Changes to a minibinder against a MoaF-related protein

The starting design is a helical minibinder of 79 residues with no reliably predicted position on its target, a MoaF-related domain-containing protein from Pseudomonadota. All structures and binding effects described here are computed, not measured.

Target sequence: MMIKIKRLATLAALLTASASWAADTPPFVGHTYLFQYDGFAAQDSFISTDTIRFVVTEGPLKGLTGEVNYQYREIRPGAYLIYWQEKDGGTVTHLDDFQQGVSHSNYTTPKLEFYTMSGSIKQLDHHQH

Starting design: SEVEKLLKKLKARLARYEKLLANFDPDGSPERKQQITLARIGTEYMIFELEGDPDADDIKMVEESFEAPDEYLEELEEQ

Folding the sequences together gives this model.
């Protein structure tokens, strides 16, 4: 119960900061992408401007699913910083270039271990009309 | 409890991944080491979730993580 209350307060603060613009929804929202790294792959569905639903499809964590609450910042056309903090305090930062199809991921564990991965992005749910 | 049973299984899985990393060939594949590292991190995260205040979705995620064949982990252990 208390966790849900904390989420609402955080979301409200973020919404007040961004209310002044009729901003377009980022182009990745509503779509599913394969993020392919060396020996690890996940399908990420950007179901809203703040929620990714993922499924790990390759590697020792194959079949793992979940949701994360992310933030983003466009740094140039088609390229975004996409980042979040997990409940345990681990942090994830992606530089995702959807135009070039390249992803760079940094992960810092709650124990301050630091890991990096680079790989590719491929849209999976493109319309074939 | 069901949570305590899952925690015991997760801690056993974690110990297996930690052993693989401790014994990893320094001339071995960096990609394979990264796979094992990701598995360790994922296992630690699931332990954190269950030691906190897990909801039904957290428990389901952990239960489903044991549907992957142990054969995969055993294959890694044989490398």
């Amino acid at each position: 119960m208390m966790i849900k209350i904390k989420r609402l307060a955080t979301l409200a603060a973020l919404l007040t900061a961004s209310a002044s613009w009729a901003a377009d929804t980022p182009p990745f929202v509503g779509h599913t992408y394969l993020f392919q790294y060396d020996g690890f792959a996940a399908q990420d569905s950007f179901i809203s401007t703040d929620t990714i639903r993922f499924v790990v499809t390759e590697g020792p964590l194959k079949g793992l699913t979940g949701e994360v609450n992310y933030q983003y910042r466009e740094i140039r056309p088609g390229a975004y910083l996409i980042y979040w903090q997990e409940k345990d305090g681990g942090t994830v930062t992606h530089l995702d270039d959807f135009q070039q199809g390249v992803s760079h991921s940094n992960y810092t564990t709650p124990k301050l271990e630091f890991y990096t991965m680079s790989g590719s992005i491929k849209q999976l749910d493109h319309h074939q009309h | 409890s069901e949570v305590e049973k899952l925690l015991k299984k997760l801690k056993a899985r974690l110990a297996r991944y930690e052993k693989l990393l401790a014994n990893f060939d320094p001339d071995g594949s960096p990609e394979r080491k990264q796979q094992i590292t990701l598995a360790r991190i994922g296992t630690e995260y699931m332990i954190f979730e269950l030691e906190g205040d897990p909801d039904a979705d957290d428990i389901k995620m952990v239960e489903e993580s044991f549907e992957a064949p142990d054969e995969y982990l055993e294959e890694l252990e044989e490398q």

Each round changes the best design so far, called the baseline, and is compared with it. Changed positions always belong to the binder.

Round 1 changes Y to K at position 45, in helix 2, where the tyrosine has no dependable contacts. With this change, predicted affinity climbs sharply, and the variant becomes the baseline. K45 forms salt bridges with target E86 and D88 and a hydrogen bond to target Y107. A positive charge between two carboxylates probably anchors the binder.

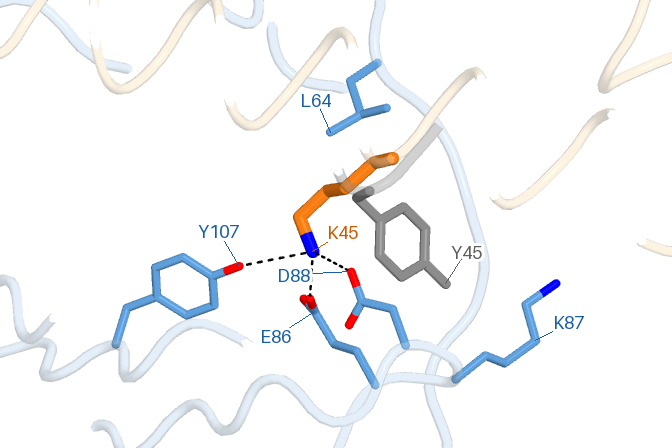
Y to K at position 45, with the old side chain gray, the new one orange, and target residues including E86, D88 and Y107 blue. In every panel, a dashed line is a polar contact in that particular model; a bond that most other predictions lack is treated as absent in the text.

Round 2 changes Q to E at position 35, L to I at 38 and K to R at 45, all in helix 2. Q35 grazes target P60, L38 rests on it, and K45 bridges the acidic pair. The mutant is predicted to bind more weakly and is dropped. I38 meets target F40, E35 nears the like-charged target D38, and R45 keeps only the E86 bridge. Repulsion and a poorer fit for arginine may both contribute.

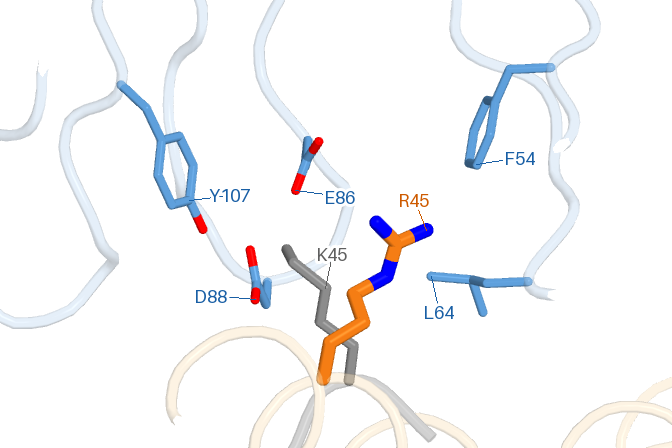
K to R at position 45, with target E86, D88 and Y107.

Round 3 changes A to E at position 15 in helix 1, R to E at 40 in helix 2, and K to Y at 45. A15 has no steady partner, R40 pairs with target E113 near target K111, and K45 holds the acidic pair. If these changes are made, predicted binding is far poorer. The binder has no reliable placement, plausibly because both positive charges facing target acids are gone.

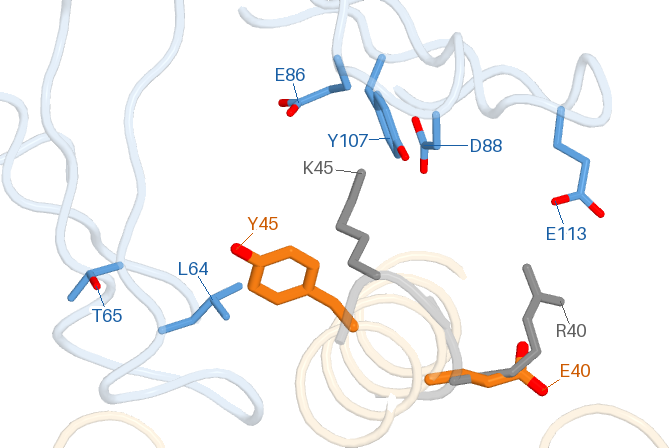
K to Y at position 45 and R to E at 40, with target E86, D88 and E113.

Round 4 changes Q to W at position 34 in helix 2 and Y to F at 72 in helix 3. Q34 makes no lasting contact, while Y72 lies on target G59 and P60. The modeled pair appears to enhance binding and is carried forward. W34 hydrogen-bonds to the backbone of target D38 and covers target Y115 and M117, while F72 stays on P60. The broad indole ring may explain the gain, though neither change is tested alone.

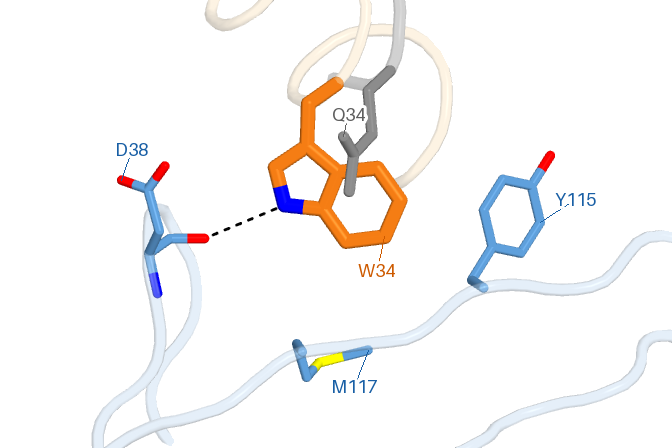
Q to W at position 34, with target D38, Y115 and M117.

Round 5 changes L to M at position 38, R to Y at 40 and F to L at 72. L38 and F72 touch target P60, and R40 bonds with target E113 and Y115. Computed affinity seems far lower than the baseline's. The binder shifts, with M38 against target G39, F40 and P60, Y40 just reaching target K111, and L72 skimming P60. Losing the arginine's bonds and the ring on proline could both matter.

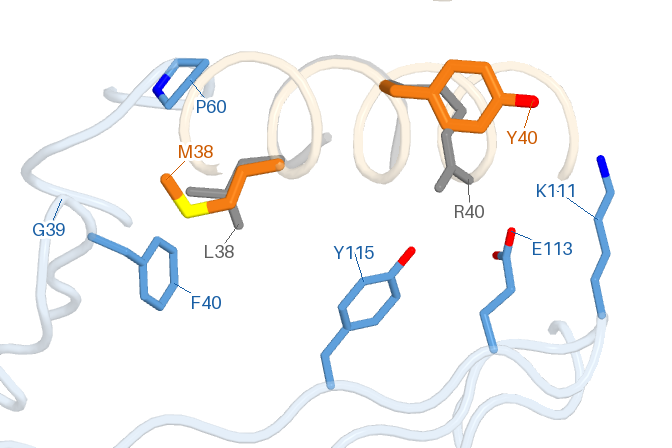
L to M at position 38 and R to Y at 40, with target F40, P60, K111 and E113.

Round 6 changes T to I at position 37, a helix 2 residue lying against target Y115. Predicted affinity is preserved, and the baseline stands. I37 touches the same tyrosine, suggesting that the threonine hydroxyl is dispensable.

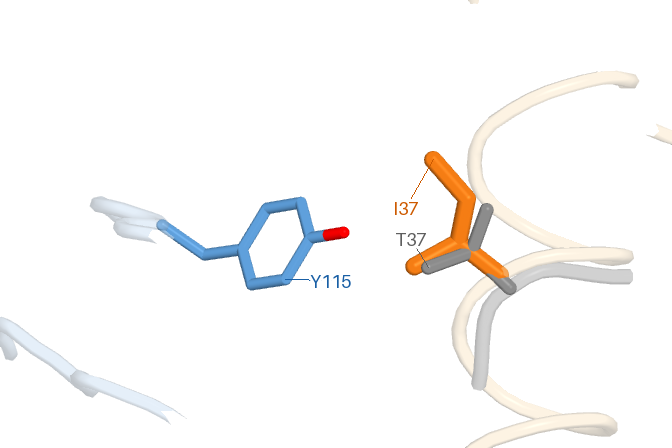
T to I at position 37, with target Y115.

Round 7 changes T to A at position 37, E to S at 49 in helix 2, and M to S at 61 in helix 3. T37 contacts target Y115, E49 brushes target K87, and M61 leans on target L64. The prediction classes this mutant as affinity-reducing. The binder moves: A37 keeps Y115, but S49 only grazes target K4, and S61 target L64 and T65. Binder M46 also leaves L64, so reduced hydrophobic cover there is a possible cause.

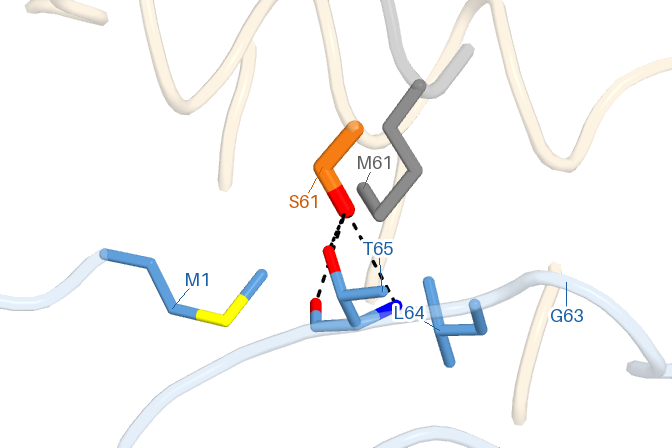
M to S at position 61, with target G63, L64 and T65.

Round 8 changes A to L at position 39, E to S at 44 and E to D at 49, all in helix 2. A39 sits on target P60, E44 pairs with target K111, and E49 brushes target K87. With these changes, binding is expected to be comparable, and none is kept. L39 stays on P60, S44 has no partner, D49 pairs with K87, and binder M46 leaves target L64. The new salt bridge may offset the lost one.

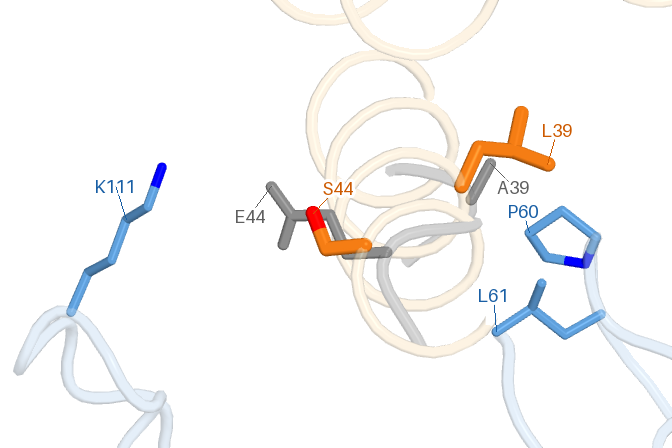
A to L at position 39 and E to S at 44, with target P60, L61 and K111.

Round 9 changes G to L at position 42 in helix 2, M to R at 61 and F to H at 72. G42 scarcely reaches target L61, while M61 and F72 rest on target L64 and P60, respectively. As modeled, the combination appears to impair binding. L42 meets target L61 and L64, R61 lies on target T65, and H72 keeps P60. Other binder residues gain contacts too, so the contacts do not readily explain the loss.

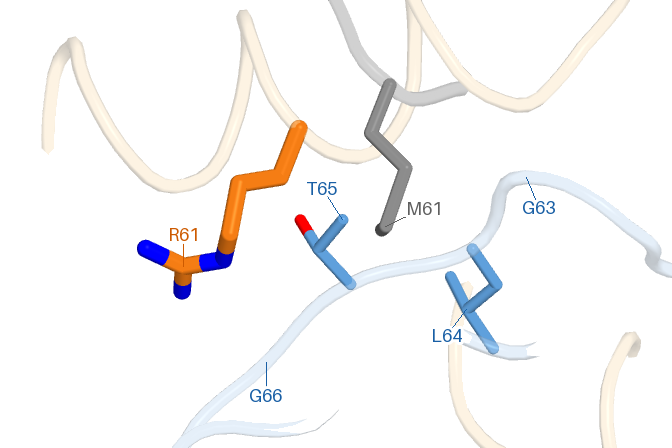
M to R at position 61, with target G63, L64 and T65.

Round 10 changes L to H at position 38, K to Y at 45 and M to Q at 61. The old residues engage the target's P60, acidic pair and L64, respectively. Against the baseline, predicted affinity is much lower. H38 moves to target F40 and L61, Q61 keeps L64 and bonds to the target T65 backbone, and binder W34 loses its hydrogen bond. Y45 merely rests on target D88, making the missing salt bridges a likely contributor.

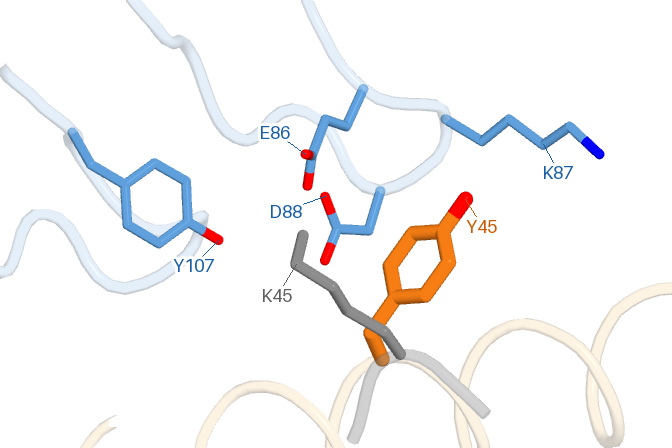
K to Y at position 45, with target E86, D88 and Y107.

Round 11 changes G to N at position 42, K to Y at 45 and F to L at 48, all in helix 2. G42 skims target L61, K45 bridges the acids, and F48 lies across target K87 and D88. Where these changes are made, predicted affinity falls steeply. No dependable pose remains, which again fits an anchoring role for the lysine, although the other changes may add to the loss.

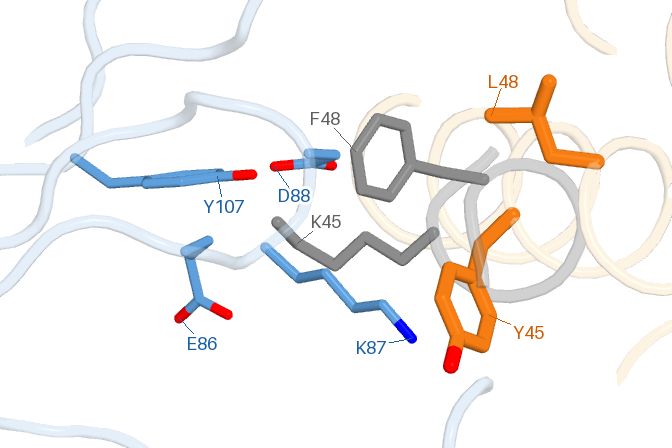
K to Y at position 45 and F to L at 48, with target E86, K87 and D88.

Round 12 changes Q to R at position 35 and, in helix 3, A to N at 68 and P to L at 69. Only Q35 touches the target, lightly, at P60. The mutant is classed as affinity-enhancing in the prediction and becomes the baseline. L69 settles on P60, while R35 and N68 have no steady partners. Binder L38 gains target G39, as binder A39 and M46 lose contacts. Leucine against the proline ring, or removing a proline from helix 3, may help.

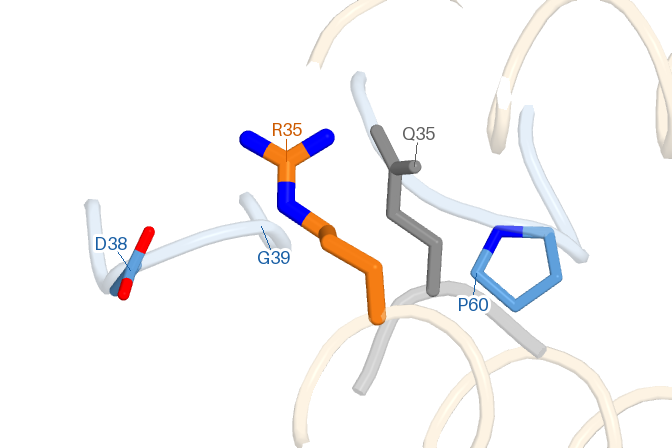
Q to R at position 35, with target D38, G39 and P60.

Round 13 changes M to R at position 61, where methionine contacts target L64. If this change is made, binding is expected to be similar, so M61 stays. R61 lies along target G63 and L64, its aliphatic stem probably standing in for methionine. This hints that the loss in round 9 involves the other changes made there.

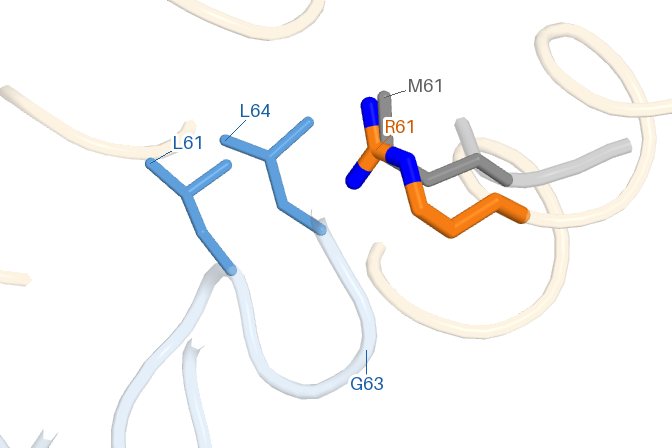
M to R at position 61, with target L61, G63 and L64.

Round 14 changes R to K at position 13 in helix 1, F to Y at 24 in a loop, and G to A at 42. Only G42 reaches the target, faintly, at P60 and L61. The modeled changes appear to leave binding about the same and are not kept. A42 sits more snugly on both residues, but binder L69 loses P60, perhaps an even trade.

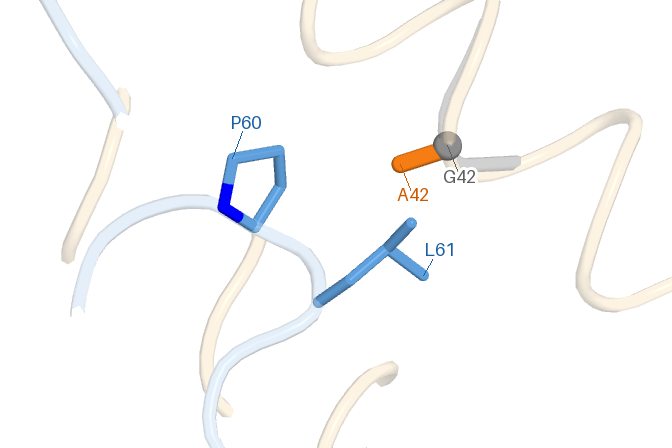
G to A at position 42, with target P60 and L61.

Round 15 changes R to T at position 35, K to H at 45 and F to Y at 48. R35 has no steady contact, K45 engages target L61, E86, D88 and Y107, and F48 covers target K87 and D88. The variant's computed affinity seems far below the baseline's. In a shifted pose, T35 meets target P60 and Y48 adds a hydrogen bond to the K87 backbone, but H45 hardly reaches D88. Histidine, shorter and mostly neutral, probably cannot replace the lysine.

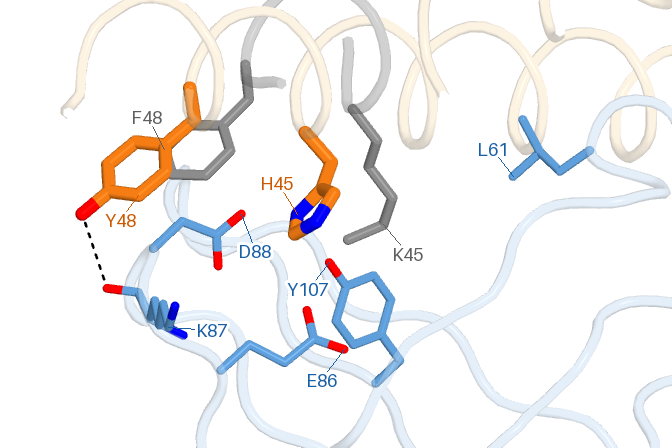
K to H at position 45 and F to Y at 48, with target E86, K87 and D88.

Round 16 changes E to I at position 49 and, in helix 3, S to V at 65 and E to K at 75. Neither glutamate has a steady partner, and S65 grazes target P60, L61 and K62. With these changes, predicted affinity climbs, and all three are carried forward. V65 nestles against target L61, G63 and L64, I49 brushes L64, and binder A39 regains P60, while K75 makes no lasting contact. A better hydrophobic match to the target leucines is a plausible reason.

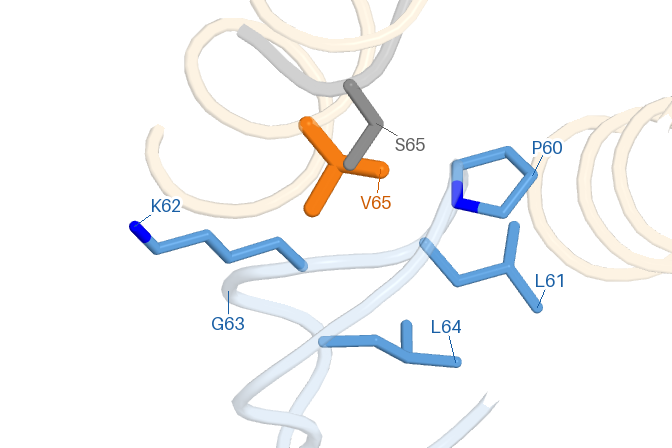
S to V at position 65, with target L61, G63 and L64.

Round 17 changes I to G at position 41 in helix 2, F to M at 48 and M to L at 61. I41 lies against target Y107 and Y115, F48 against target K87 and D88, and M61 against target L64. The prediction classes this mutant as strongly affinity-reducing. The new leucine keeps L64, but G41 and M48 lose contact, and binder W34 and R40 lose hydrogen bonds. Despite some new contacts elsewhere, lost packing and a helix loosened by glycine are likely costs.

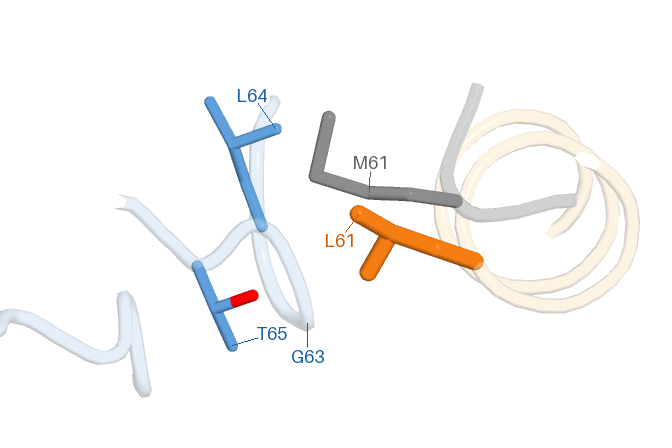
M to L at position 61, with target G63, L64 and T65.

The best design comes from round 16 and combines the changes of rounds 1, 4, 12 and 16. It has a confidently modeled interface and is predicted to bind far better than the start.

Final design: SEVEKLLKKLKARLARYEKLLANFDPDGSPERKWRITLARIGTEKMIFILEGDPDADDIKMVEEVFENLDEFLEKLEEQ

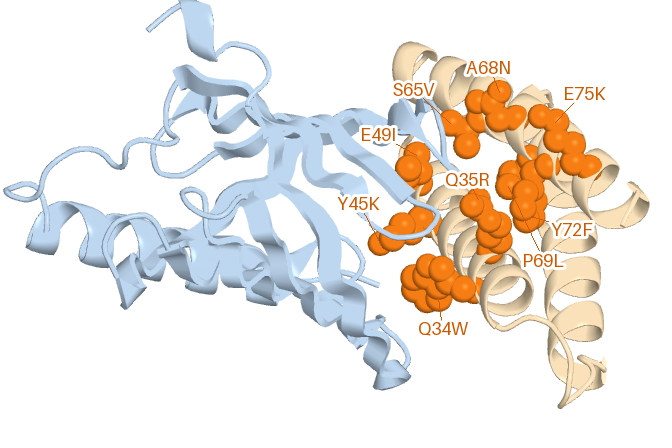
The final complex, with the target pale blue, the binder pale orange and side chains that differ from the start as orange spheres.

The predictions favor, above all, a lysine at binder position 45 that reaches target E86, D88 and Y107. Along helix 2, the favored design also places bulky W34 and I41 on the target strand surface of Y107, Y115 and M117, and aromatic F48 over target K87 and D88. Positive R40 pairs with target E113. Nonpolar L38, A39, L69 and F72 surround target P60, while M61 and V65 cover target L64. Most of these preferences are inferred from grouped changes, though single changes suggest that position 37 accepts isoleucine and position 61 accepts arginine.

The predictions disfavor every variant that replaces K45, even with arginine. They also disfavor combinations that remove the positive charge at position 40, put an acid near target D38, strip the side chain at 41, shorten 61 to serine, or replace F72 with leucine or histidine.